Side-chain swaps in a nanobody against BamC

The target is outer membrane protein assembly factor BamC from Kangiella koreensis.

Target sequence: CSWFSAKDGTEDIDDRYMKSQQDLELQVPPNVKQIEVQDRYRVPEGVIITNRNAKGKALSLDPPQLLLVGGDGVREDSEQSHPTVWVRHQDTPFMNYVSRFMMQKNIPVISSTEKQISSDWISDEDEDIFSQYIGSYNLDGQRHKVTLEIIGQNANEVAVQARNTQSQRLVDDKWVTMNTSKTVASQFLNAFLGFYDTERTKEARERILEEGTINVSLGTNSQGQIALIAERDLIAIWEHLPSVLEDLNLSVSDRDQSAGIYYFNVKEPETGFWAWLWGNDETNAKVDMEPGDYQIHLAATTYGVSMTFKDEEGNLLDSNLVTKIYPEFAASFKSRGK

Starting nanobody, numbered sequentially along the chain: QVQLVESGGGLVQAGGSLRLSCAASGFTFSNYIMAWFRRAPGKEREFVAAISWIGQTTFYTDSVKGRFTISRDHAKNTVSLQMNSLRPEDTAVYYCAADSYSYYFDTPSRYDYWGQGTRVTVSA

Every structure and every effect on binding described here is a computed prediction, and none has been measured.

Round 1. Is Tyr101Trp, in the binder's CDR3, an upgrade on the starting design?

Result: No, it is a large predicted downgrade. Tyr101 has no steady contact with the target, yet with tryptophan there the binder cannot be placed with confidence. Lost contacts at this position do not explain that, though the larger ring may disturb the loop. The starting design remains the incumbent, the best so far.

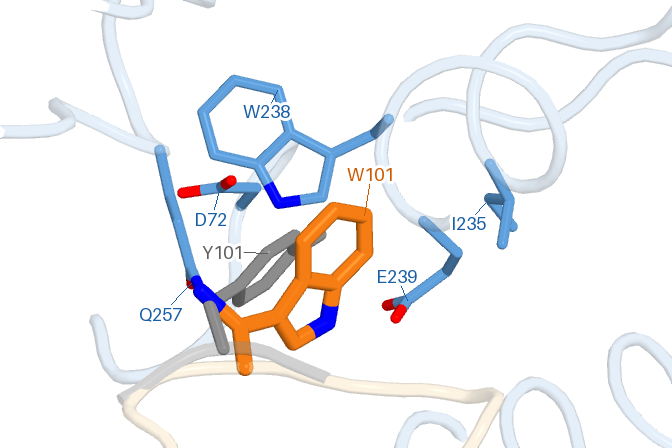
Tyr101Trp, with the old binder laid onto the new pose, the old side chain gray, the new one orange and target residues, including Trp238 and Glu239, blue. The close-ups each come from a single predicted structure, whose polar contacts are dashed; the text counts only contacts that most of the models share.

Round 2. Where does the Gln56Ala variant, in CDR2, land relative to the incumbent?

Result: On par, by prediction. Gln56 only grazes the target loop from Asn106 to Val109, while alanine rests against Pro108 of that loop in a shifted pose. The glutamine amide seems to contribute little, and the swap is not kept.

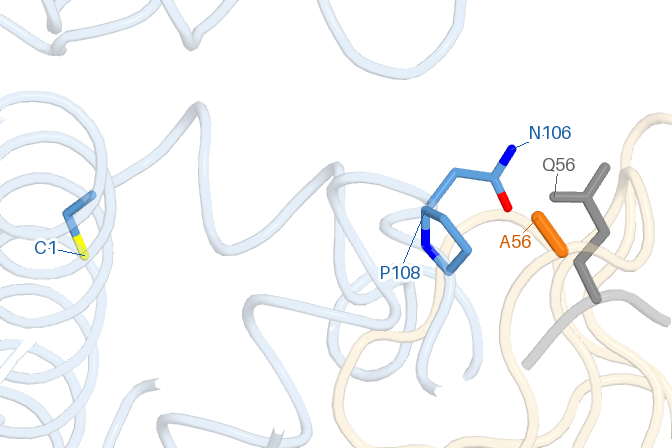
Gln56Ala, with target residues Cys1, Asn106 and Pro108.

Round 3. Does Gln56Arg weaken or strengthen binding to the target?

Result: It greatly strengthens predicted binding. As the pose shifts, arginine replaces glutamine's light touch with packing against target Pro108 and a salt bridge to target Asp126. Alanine also reaches Pro108 without benefit, so the charge pair is the likelier source of the gain. Arg56 is carried forward.

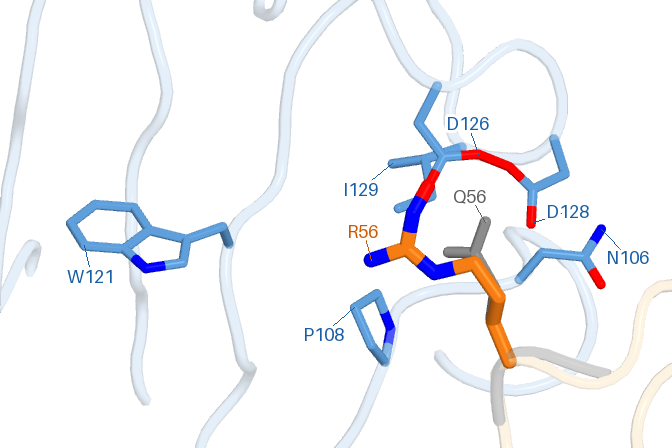
Gln56Arg, overlaid on the new pose, with target residues including Asn106, Pro108 and Asp126.

Round 4. Is Ile54Asn, in CDR2, an upgrade?

Result: No, it is predicted to be more of a sidegrade. Isoleucine lies against target Asn106, whereas asparagine hydrogen bonds to it. The binder's Trp53 and Thr57 stop packing against that same residue, which may offset the new bond. The incumbent stands.

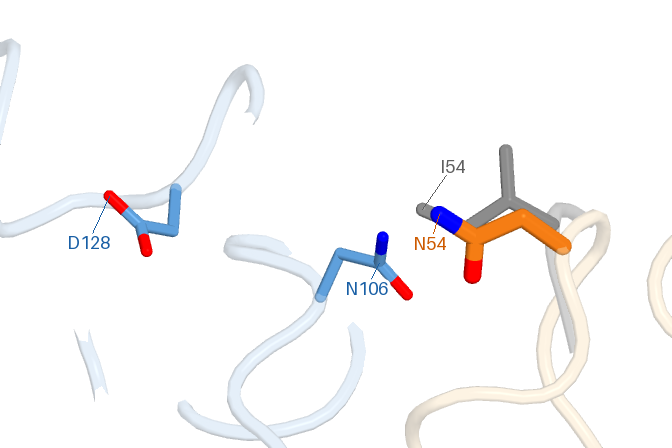
Ile54Asn, with target residues Asn106 and Asp128.

Round 5. Where does the Ile54Ala variant land relative to the incumbent?

Result: Level with it in the prediction. The pose moves, and alanine only brushes target Asn106, where isoleucine packs. This suggests that hydrophobic bulk is dispensable beside that polar side chain. The swap is set aside.

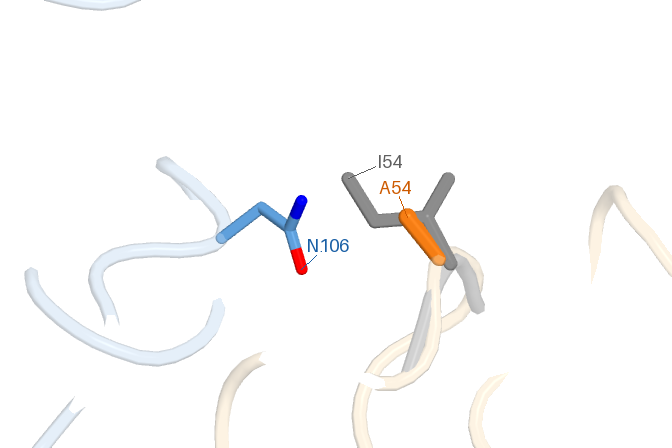
Ile54Ala, overlaid on the new pose, with target Asn106.

Round 6. Does Ile54Ser weaken or strengthen binding?

Result: It strengthens modelled binding. Serine trades isoleucine's packing for a hydrogen bond to target Asn106, and in the adjusted pose the binder's Arg56 also settles against Asn106. Neither polar asparagine nor small alanine helps here, so the advantage may lie in being both small and able to hydrogen bond. Ser54 joins Arg56 in the incumbent.

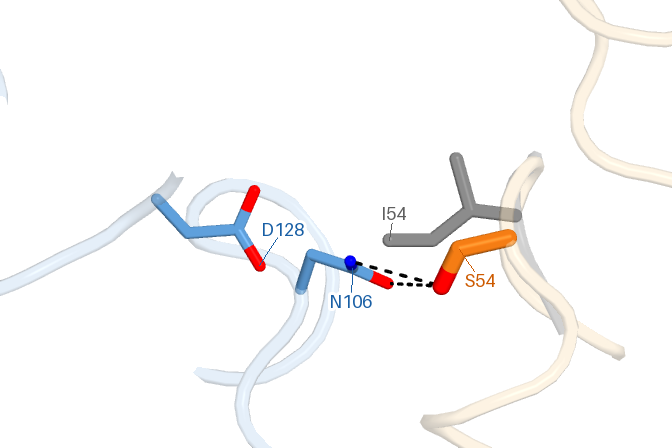
Ile54Ser, with target residues Asn106 and Asp128.

Round 7. Is Tyr103Arg, in CDR3, an upgrade?

Result: No, it computes as a sidegrade. Tyrosine lies against target Arg100, Met103, Gln104, Phe195 and Glu199, and hydrogen bonds to Glu199 and Lys202. Arginine keeps much of that packing and forms a salt bridge with Glu199, but brings its positive charge close to Lys202. Attraction and repulsion may cancel, and Tyr103 stays.

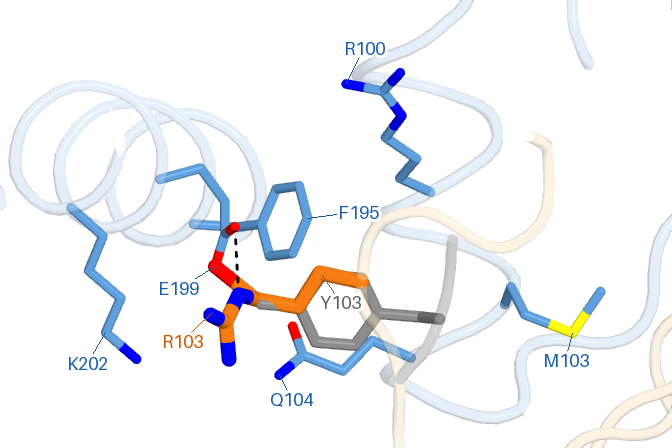
Tyr103Arg, with target residues including Gln104, Phe195, Glu199 and Lys202.

Round 8. Where does the Asp106Gln variant, in CDR3, land?

Result: On par with the incumbent, as modelled. The binder's Asp106 forms a salt bridge with target Arg100, while neutral glutamine merely skims target Asn96. The pose shifts and the binder's Arg56 gains a salt bridge to target Glu125, which may compensate. Aspartate is retained.

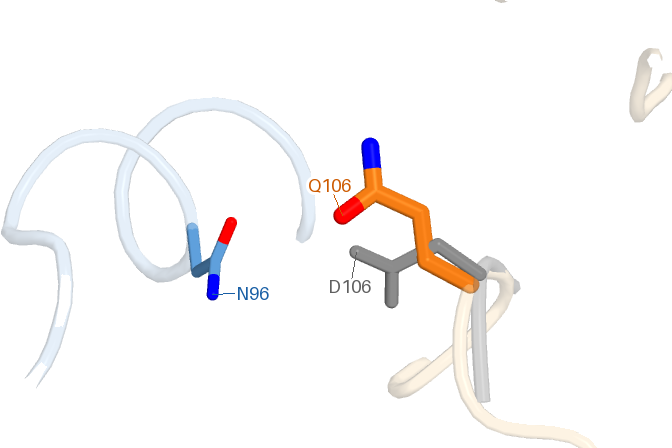
Asp106Gln, overlaid on the new pose, with target Asn96.

Round 9. Does Ser102Asn, in CDR3, weaken or strengthen binding?

Result: Neither; predicted binding is steady. Serine has no lasting target contact, and asparagine makes only glancing ones with target Pro29 and Met103. The pose changes, but the added amide finds no clear partner. The incumbent is unchanged.

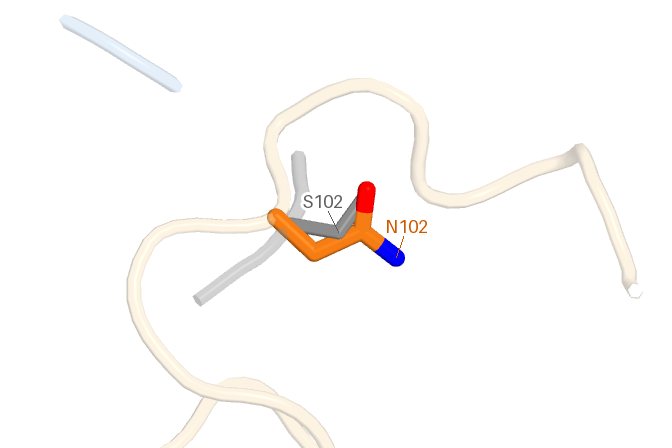
Ser102Asn, with no target residue near enough to draw.

Round 10. Is Ser52Tyr, in CDR2, an upgrade?

Result: No, the prediction is a steep downgrade. Ser52 hydrogen bonds to target Asn106, and the tyrosine variant has no reliable pose. A hydroxyl at the end of a large ring probably cannot take the place of serine's without crowding the site. Ser52 stays.

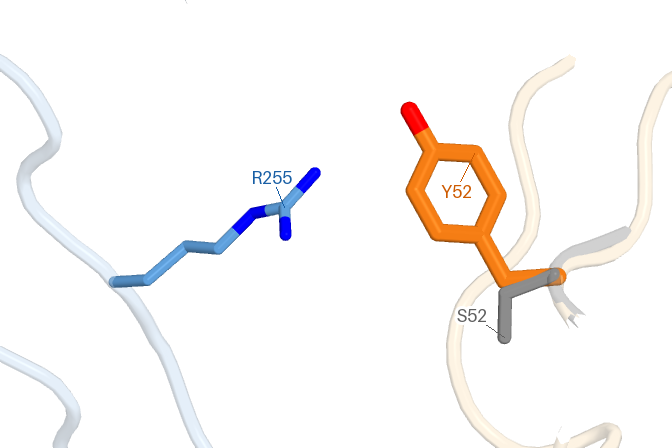
Ser52Tyr, overlaid on the new pose, with target Arg255.

Round 11. Where does the Ser102Gly variant land relative to the incumbent?

Result: Above it, by prediction. Where serine has no steady contact, glycine lightly touches target Arg100, Met103 and Gln104. The larger changes are next door: in the shifted pose, the backbone of binder Tyr101 hydrogen bonds to target Gln104, while binder Tyr103 gives up its hydrogen bonds to target Glu199 and Lys202. Glycine may let CDR3 adopt a shape that serine and asparagine do not favor. Gly102 is carried forward with Ser54 and Arg56.

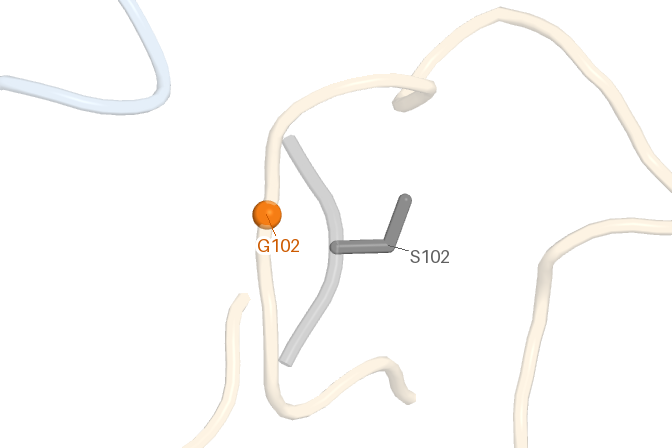
Ser102Gly, with no target residue near enough to draw.

Round 12. Does Phe59Ser, in CDR2, weaken or strengthen binding?

Result: It sharply weakens predicted binding. The phenylalanine ring covers a largely hydrophobic target patch made of Met102, Met103, Val109 and Ile117, along with Ser99 and Ser112. With serine, no dependable pose emerges, presumably because a small polar side chain cannot bury that surface. Phe59 is retained.

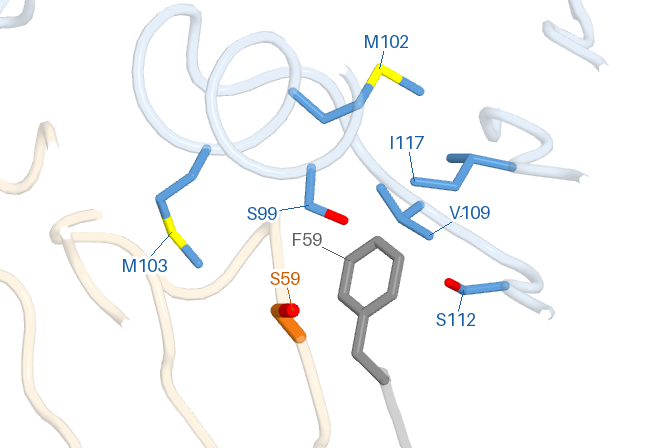
Phe59Ser, with target residues including Met102, Met103, Val109 and Ile117.

Round 13. Is Ala50Trp, in CDR2, an upgrade?

Result: No, it is a large computed downgrade. Alanine just reaches target Met103, and the tryptophan variant cannot be positioned with any certainty. A light contact need not mean spare room, and the indole ring probably does not fit. The incumbent holds.

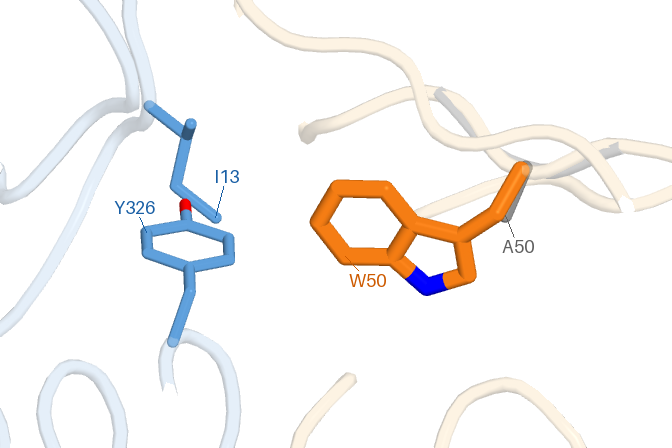
Ala50Trp, overlaid on the new pose, with target residues Ile13 and Tyr326.

Round 14. Where does the Thr107Tyr variant, in CDR3, land?

Result: Far below the incumbent in the prediction. Threonine grazes target Arg100, whereas tyrosine lies against target Asp12. The binder shifts, picking up contacts near the target's N-terminus while its Ile33 leaves target Met103 and its Arg56 leaves target Asn106. The bulky ring may displace the binder from its better fit, and the swap is dropped.

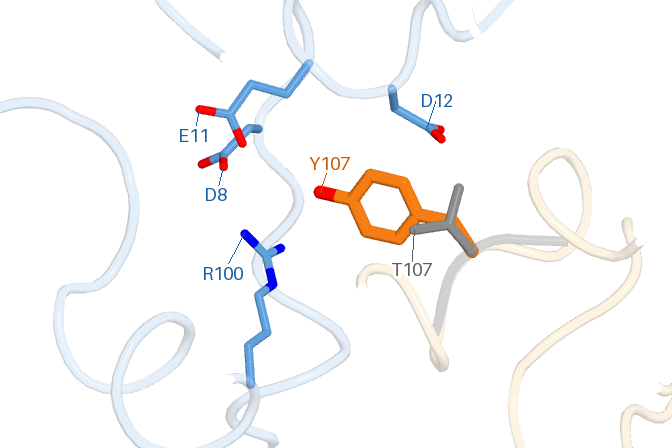
Thr107Tyr, overlaid on the new pose, with target residues Asp8, Glu11, Asp12 and Arg100.

The best design overall is Ile54Ser/Gln56Arg/Ser102Gly. It is predicted to be far better than the start, and its interface is modelled with confidence.

Final sequence: QVQLVESGGGLVQAGGSLRLSCAASGFTFSNYIMAWFRRAPGKEREFVAAISWSGRTTFYTDSVKGRFTISRDHAKNTVSLQMNSLRPEDTAVYYCAADSYGYYFDTPSRYDYWGQGTRVTVSA

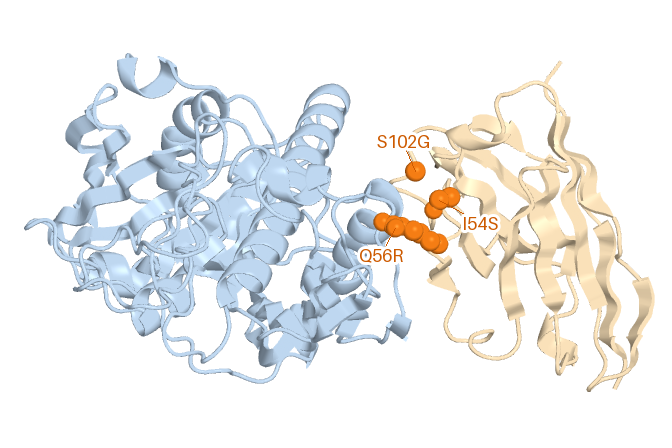
The whole final complex, with the target pale blue, the binder pale orange and the side chains that differ from the start as orange spheres.

For this target, the predictions favor a CDR2 that combines hydrophobic packing, hydrogen bonds and charge pairing. Aromatic Phe59 covers the target patch of Met102, Met103, Val109 and Ile117, with binder Ile33 and Thr57 also meeting Met103. Small polar serines at binder positions 52 and 54 hydrogen bond to target Asn106. A long, positive arginine at 56 lies against target Pro108 and pairs with target Glu125 and Asp126.

In CDR3, the predictions favor glycine at 102 among aromatic residues that meet the target's helices. Binder Tyr101 and Tyr103 engage target Gln104 and Glu199, while binder Tyr104 and Phe105 rest against target Arg100. Binder Asp106 and Arg110 add salt bridges to target Arg100 and Glu206, respectively. Arginine at binder position 103 and glutamine at 106 are tolerated without gain, at least alongside Ser102.

The predictions argue against shrinking Phe59 to serine and against placing larger aromatic side chains at binder positions 50, 52, 101 or 107, even where the existing residue makes little contact.